The target is ribosome maturation factor RimP from a Bacteroidia bacterium.

Target sequence: MLTESEVKALVETWLAGYTADADFFVERVEVAGDAVRVYIDRDAGIGLEECATVSRGLSAMLESEGVDAELEVSSPGLSEPIEHPRIFRKRLGSGVELLLTNRQKVRGVLQGYDGQQVEVLVMVKERPEGKKRSRLVERLEAYPLEEIRSVRVSFDK

Starting minibinder sequence: GIRRTRFYIDVLVKSDDGVQPVRVEFDGDMSPKEMRKFIIETGRKKAPKEIKSIKVHDSNLELDLQ

Here is the predicted structure of the unmutated complex.
């Protein structure tokens, strides 16, 4: 039986032949029992016809390699934590929710990711010097990865 | 051999309650027309409040709810 690494390599080779601009990537592969799960994403996004074409192509390729399995092909779930650097980059400008190691939640707009910190634009109440009223302002906050339990795409209520 | 192929995408369903992601599962042999209809049906089942729009995540495709 092929390992997750071996399947990932086969899928990466197939994707490289499918598109010349290398904007498809494999986020992860899971092999569990007779199920093979391939999580792919594209920097520019994946359309319906594209999902179907890639799924059929991967199915045919894995069959030719002698894989005996049920195949699942998916994009990474929007409700799942973001862990891959390319997905962080793709989500710049999107709403996110951070769950910190101290259990606090931070919501804001993802502004940066450098592999060590996550930068988020957060709305805070701030009282300008000499003023009686506070105002709601944007503040750029940086959270080291070691203080973050998870980052998820957030959708307005 | 490959006994069955399925694929999954998230769609964003906008309703009175806001926007929520819904994961949609397709059989590998669905046509694009069947996929569109199935996405709308799945969105209505998962988000039964008045739906205003459904957008395929990470694409510019917004589905016609008619």
């Amino acid at each position: 039986m092929l390992t997750e690494s071996e399947v990932k390599a086969l899928v990466e080779t197939w994707l490289a032949g499918y598109t010349a601009d290398a904007d498809f990537f494999v986020e992860r592969v899971e092999v569990a029992g007779d199920a093979v799960r391939v999580y792919i994403d594209r920097d520019a996004g994946i359309g319906l016809e594209e999902c179907a074409t890639v799924s059929r192509g991967l199915s045919a390729m894995l069959e030719s390699e002698g894989v005996d399995a049920e195949l699942e092909v998916s994009s990474p779930g929007l409700s799942e934590p973001i862990e891959h650097p390319r997905i962080f980059r793709k989500r710049l400008g999107s709403g996110v929710e951070l769950l910190l190691t101290n259990r606090q939640k931070v919501r804001g707009v993802l502004q940066g990711y450098d592999g060590q910190q996550v930068e988020v634009l957060v709305m805070v109440k701030e009282r300008p010097e000499g003023k009686k009223r506070s105002r709601l302002v944007e503040r750029l906050e940086a959270y080291p990865l070691e203080e973050i339990r998870s980052v998820r795409v957030s959708f307005d209520k | 051999g490959i006994r069955r192929t399925r694929f999954y995408i998230d769609v964003l369903v906008k309703s009175d309650d806001g926007v929520q992601p819904v994961r949609v599962e397709f059989d590998g042999d669905m046509s694009p027309k069947e996929m569109r209809k199935f996405i709308i049906e799945t969105g209505r089942k998962k988000a039964p409040k008045e739906i205003k729009s459904i957008k395929v995540h990470d694409s510019n495709l917004e589905l016609d709810l008619q």

Every structure and outcome here is a computed prediction, not a laboratory measurement.

Problem: Is the F7I variant predicted to be a stronger or weaker binder than the starting design?

Solution: Stronger. On the binder's first strand, Phe7 rests against target Cys51 and Val73, whereas Ile7 meets Cys51 and Ser55. The smaller, branched side chain may fit better beside this target helix. This variant becomes the working design.

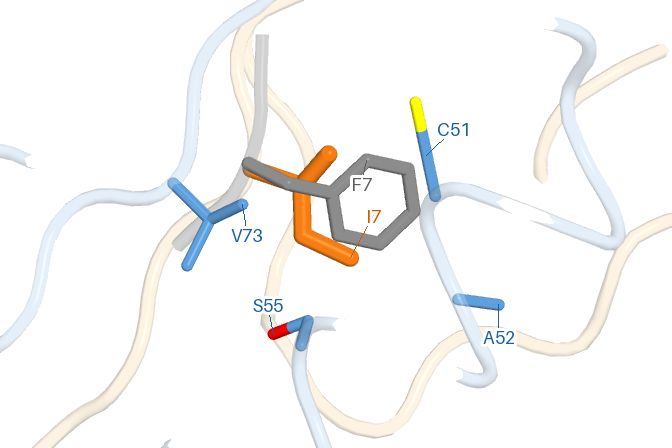
F7I, with the old side chain gray, the new one orange, and target Cys51, Ala52, Ser55 and Val73 blue. Throughout, dashed lines are the polar contacts of just the one model drawn; the text counts only contacts that most of the models share.

Problem: Do T5V and I9H undermine the working design's predicted binding?

Solution: No, they build on it, and both are kept. On the first strand, Val5 gives up threonine's hydrogen bond to target Ser59 but still touches Leu71. His9 retains isoleucine's contact with target Leu48 and trades Cys51 for a hydrogen bond to Ser75. Neither edit can be credited alone.

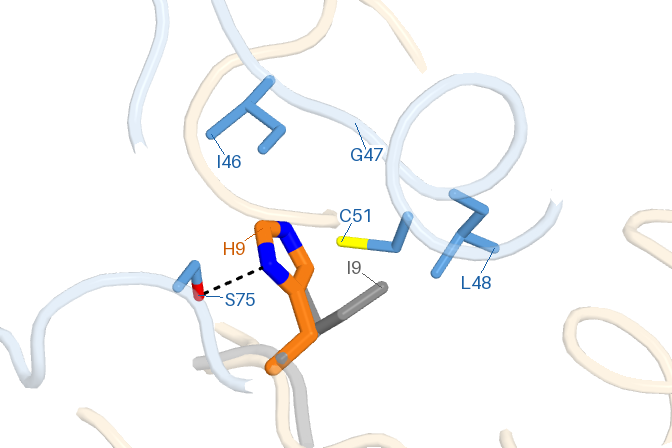
I9H beside target Leu48, Cys51 and Ser75.

Problem: Is predicted binding lower or higher after R6G and D10E?

Solution: Much lower. Both first-strand positions keep their hydrogen bonds to the target backbone, position 6 with Leu71 and Val73 and position 10 with Leu78, so these contacts explain little. Flexible glycine may loosen the strand, though the longer glutamate could also contribute.

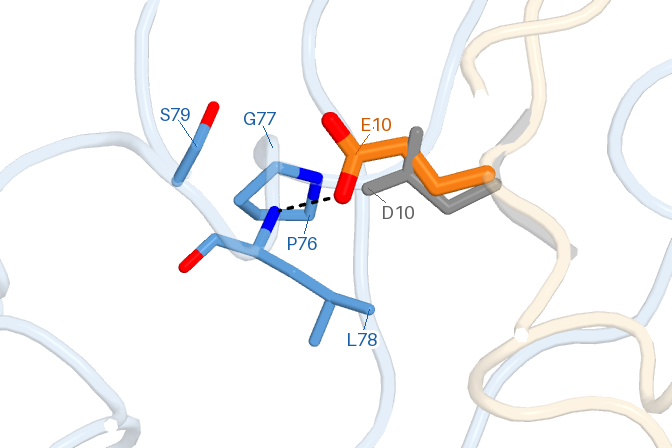
D10E beside target Gly77 and Leu78.

Problem: Is the variant with R4H and V56Y modelled as a stronger or weaker binder than the working design?

Solution: Far weaker. Binder His4 keeps the backbone pairing with target Leu71 but loses arginine's contact with Glu70. On the third strand, Tyr56 touches target Gly47 as well as Leu48. The lost charge, the added bulk or both may be responsible.

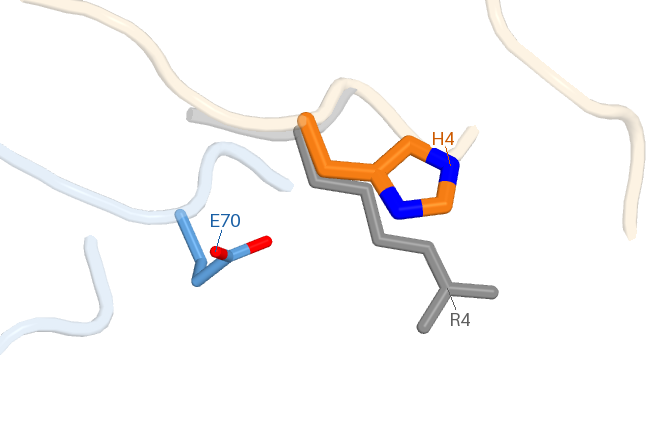
R4H beside target Glu70.

Problem: Does R23A undermine what the working design is predicted to do well?

Solution: No, it keeps pace, but is not adopted. Second-strand Arg23 hydrogen bonds to target Ser74 and the Ser75 backbone, while alanine makes no lasting contact. Those bonds seem dispensable, perhaps because water can replace them.

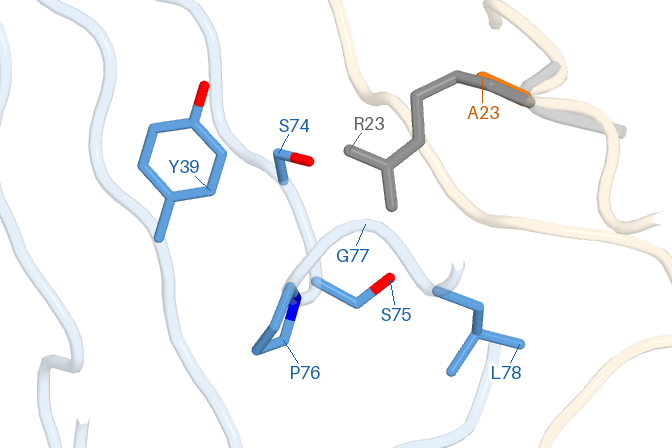
R23A beside target Ser74 and Ser75.

Problem: Is computed binding lower or higher after H9S and H57Q?

Solution: Much lower. Binder Ser9 loses target Leu48 and only grazes Ser75. In a binder loop, Gln57 stays against target Leu78 but exchanges a hydrogen bond to Arg91 for bonds to Ser75 and the Pro76 backbone. The new bonds apparently cannot offset the combined losses.

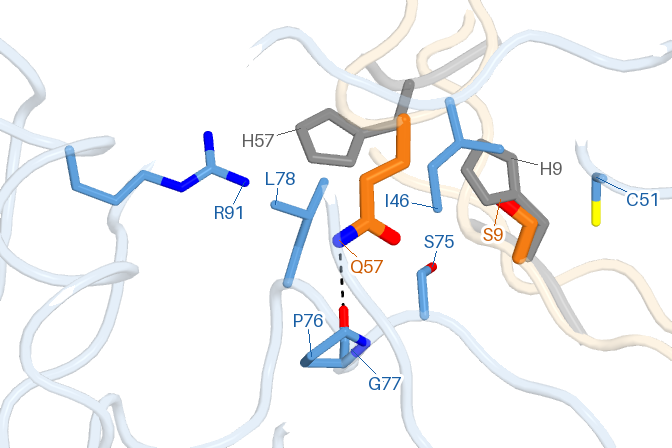
H57Q and H9S near target Ser75, Pro76, Leu78 and Arg91.

Problem: Is the variant with R4S and V56F expected to bind more strongly or more weakly than the working design?

Solution: More weakly. Binder Ser4 loses target Glu70, as histidine does, while Phe56 keeps valine's contact with target Leu48. Removing Arg4 again coincides with an aromatic ring at position 56, so their effects cannot be separated.

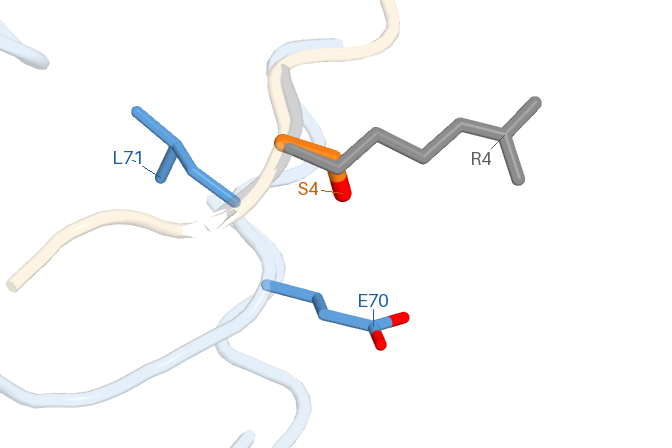
R4S beside target Glu70 and Leu71.

Problem: Does D58L undermine the working design's modelled hold on the target?

Solution: Yes, severely. Binder loop residue Asp58 forms a salt bridge with target Lys90 and a hydrogen bond to the Ile46 backbone. Leucine pairs with Ile46 through its own backbone but cannot form the bridge. The negative charge seems valuable even with target Asp41 nearby.

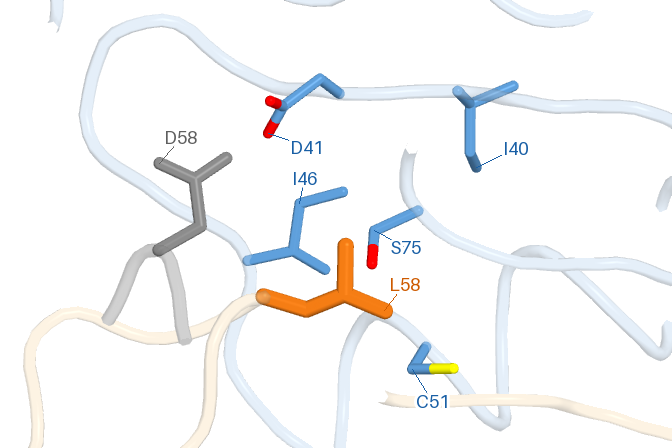
D58L near target Asp41, Ile46 and Ser75, with the old binder laid onto the new pose.

Problem: Is predicted binding lower or higher after Y8L and M35R?

Solution: Higher, and both edits join the working design. First-strand Leu8 preserves tyrosine's contacts with target Glu72 and Ser74 and its backbone bonds to Val73 and Ser75. On the binder's helix, Arg35 still touches target Leu48 and adds a salt bridge to Glu49. That bridge is a plausible contributor, but the pair does not isolate it.

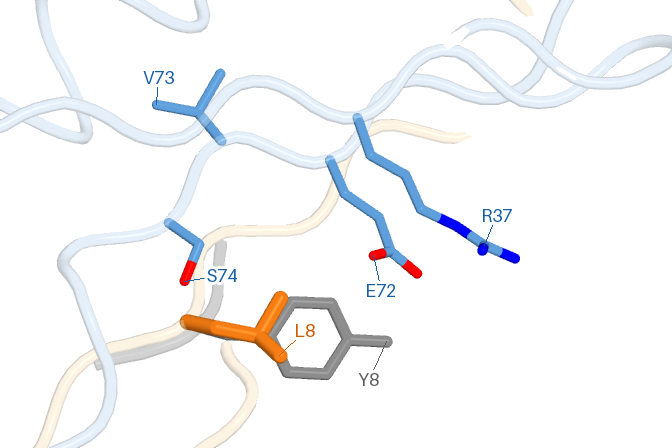
Y8L beside target Glu72, Val73 and Ser74.

Problem: Is the H9F variant predicted to be a stronger or weaker binder than the working design?

Solution: Far weaker. Binder Phe9 spreads onto target Ile46 and Cys51 but cannot make histidine's hydrogen bond to Ser75. Binder Asp58 also loses its hold on target Ile46. This site seems to value a polar ring over broader hydrophobic packing.

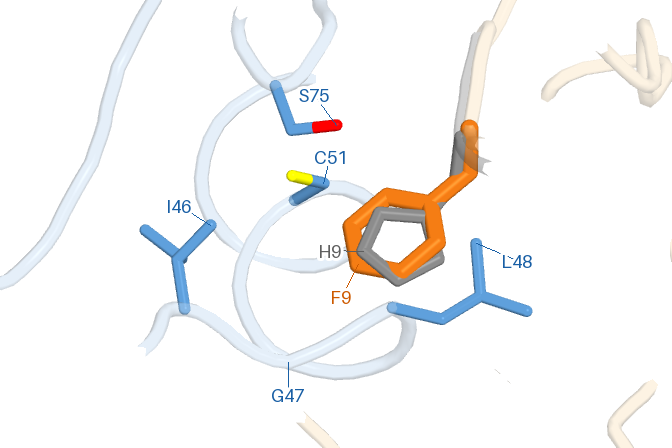
H9F among target Ile46, Leu48, Cys51 and Ser75.

Problem: Do I2F and F26M undermine the working design's computed binding?

Solution: Yes. Near the binder's N-terminus, Ile2 nestles against target Leu62, Glu63 and Ala69, whereas Phe2 finds no stable partner, and neighbouring Gly1 loses backbone bonds. Second-strand Met26 keeps phenylalanine's contact with target Leu48. This suggests a loosened terminus, without ruling out F26M.

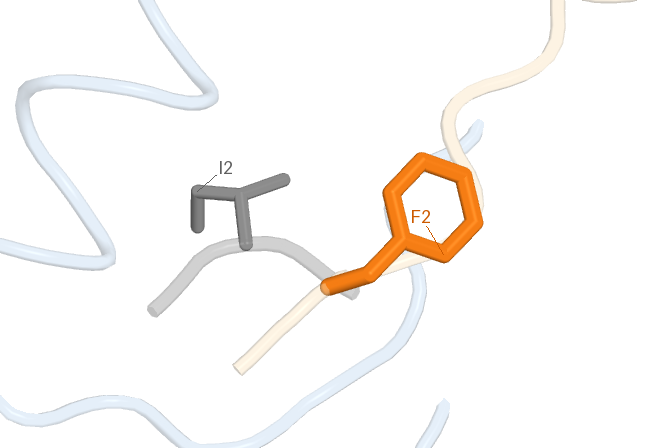
I2F, with the old binder laid onto the new pose and no target residue close enough to draw.

Problem: Is modelled binding lower or higher after R3Y and I7W?

Solution: Much lower. In the binder's opening loop, Tyr3 replaces a salt bridge to target Asp34 with a hydrogen bond. Binder Trp7 exchanges target Ser55 for Val73, and the binder's helix loses packing against target Leu48 and Glu49. Tryptophan may crowd the site, but the lost charge could matter too.

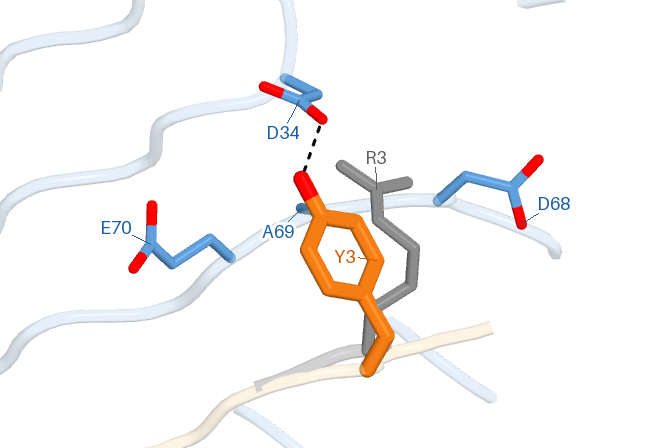
R3Y beside target Asp34, Ala69 and Glu70.

Problem: Is the D58H variant expected to be a stronger or weaker binder than the working design?

Solution: Weaker. Binder His58 still lies against target Gly45 and Ile46 but lacks the Lys90 salt bridge and the bond to the Ile46 backbone. As with leucine, packing seems a poor substitute for the carboxylate.

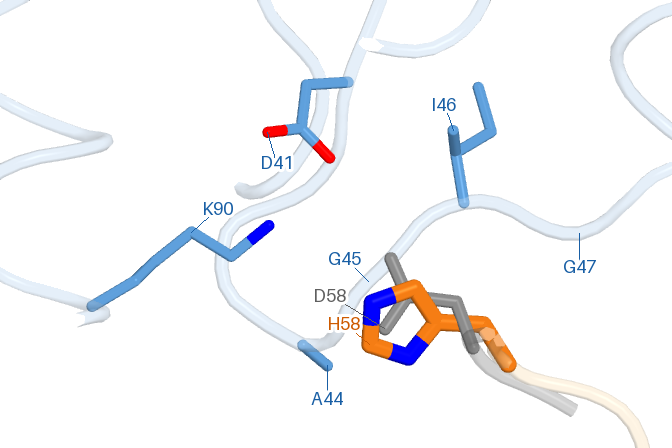
D58H near target Gly45, Ile46 and Lys90.

Problem: Do V5A and R23F undermine the working design's predicted binding?

Solution: No, the variant keeps pace, though it is not carried forward. Binder Ala5 only brushes target Leu71, where valine packs. Binder Phe23 stays on target Gly77 without arginine's bonds to Ser74 and Ser75. Both positions appear tolerant.

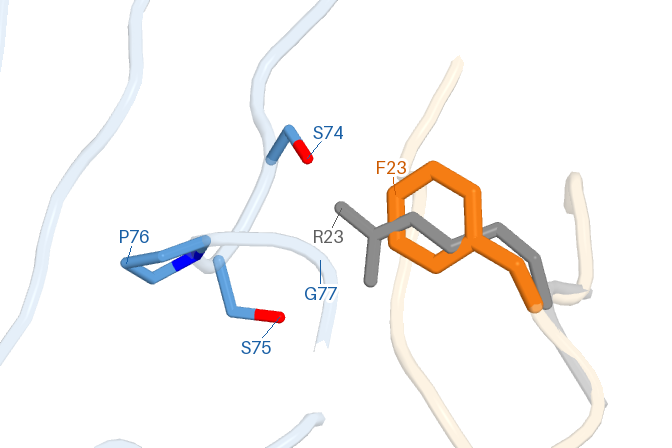
R23F beside target Ser74, Ser75 and Gly77.

Problem: Is computed binding lower or higher after H57N and D58N?

Solution: Lower. Binder Asn57 leaves target Leu78 and Arg91 for Gly47, and binder Asn58 has no persistent contact. Asparagine resembles aspartate without the charge, so this fits a role for the bridge to target Lys90, although H57N may share the blame.

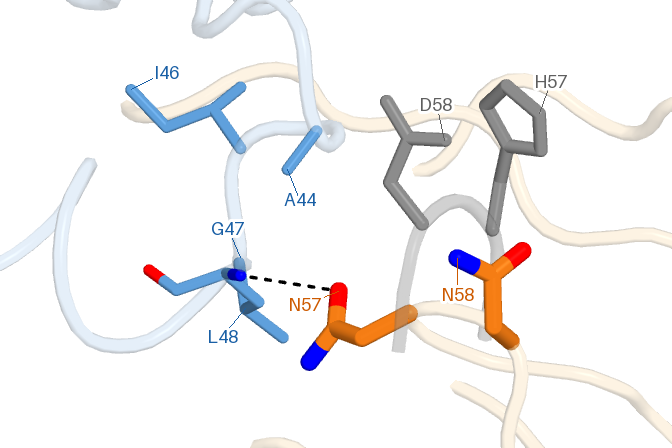
D58N and H57N near target Ile46 and Gly47, with the old binder laid onto the new pose.

Problem: Is the P21R variant modelled as a stronger or weaker binder than the working design?

Solution: Neither; it is about on par, and proline stays. On the second strand, Arg21 keeps the contacts with target Leu78 and Phe155 and adds a hydrogen bond to Ser79. The cost of ordering a long side chain may cancel that gain.

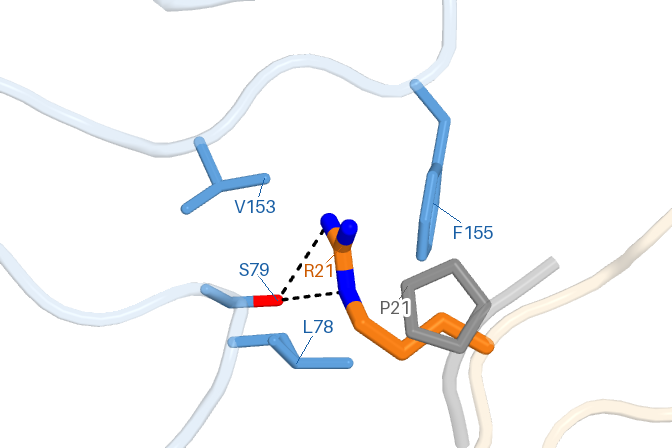
P21R beside target Leu78, Ser79 and Phe155.

Problem: Do V5T and L8F undermine what the working design is predicted to do well?

Solution: No, they hold level, and neither is kept. Binder Thr5 regains its hydrogen bond to target Ser59, and binder Phe8 touches target Glu72 and Ser74 just as leucine does. Side-chain identity seems to matter little here.

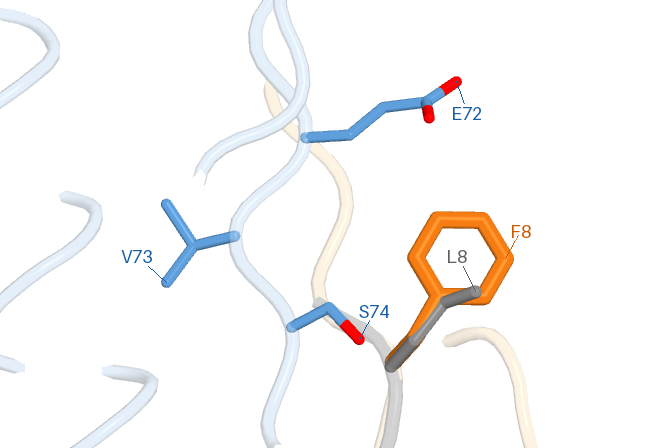
L8F beside target Glu72, Val73 and Ser74.

Problem: Is predicted binding lower or higher after L8Q?

Solution: Neither; it is essentially the same, and leucine stays. Binder Gln8 keeps the backbone pairing and adds a hydrogen bond to target Glu72, while binder Arg6 loses its salt bridge to that residue. One interaction may simply replace the other.

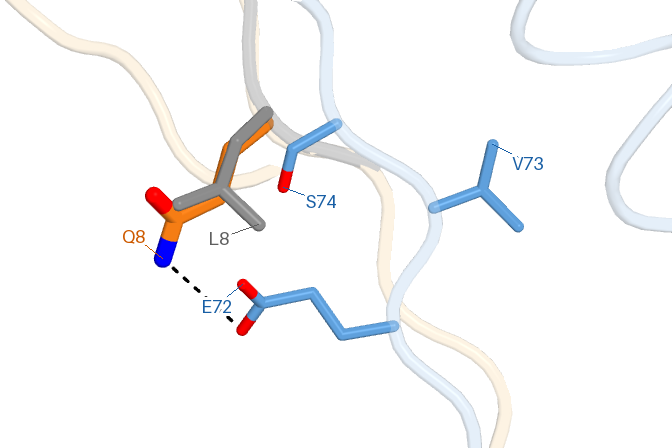
L8Q beside target Glu72, Val73 and Ser74.

The best design overall carries T5V, F7I, Y8L, I9H and M35R. It is predicted to bind far better than the start, with a confidently modelled interface.

Final sequence: GIRRVRILHDVLVKSDDGVQPVRVEFDGDMSPKERRKFIIETGRKKAPKEIKSIKVHDSNLELDLQ

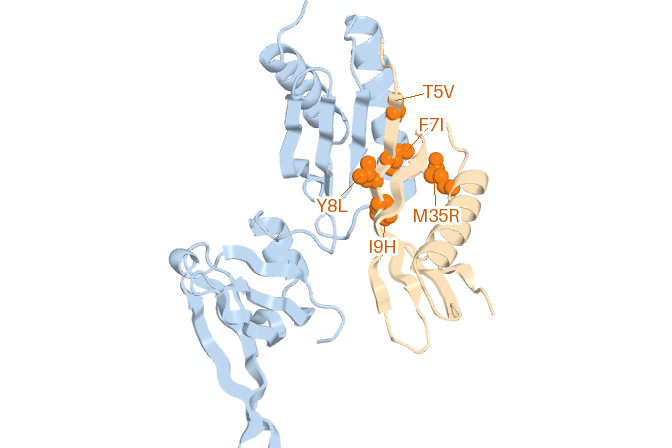
The final complex, with the target pale blue, the binder pale orange and the changed side chains as orange spheres.

The predictions favor a binder whose opening loop and first strand pair with the target backbone from Val67 to Ser75. The best-supported binder side chains are a branched, hydrophobic Ile7 against the target helix, a polar His9 bonding to target Ser75, and an acidic Asp58 reaching target Lys90 and Ile46. Paired edits lend less certain support to binder Ile2 and His57, and to binder Arg3 and Arg35 opposite target Asp34 and Glu49. Binder positions 5, 8, 21 and 23 tolerate the alternatives tried.

They argue against phenylalanine at binder position 7 or 9 and against removing the charge at 58. More tentatively, they discourage glycine at 6, tryptophan at 7, and losing Arg4 while placing a ring at 56.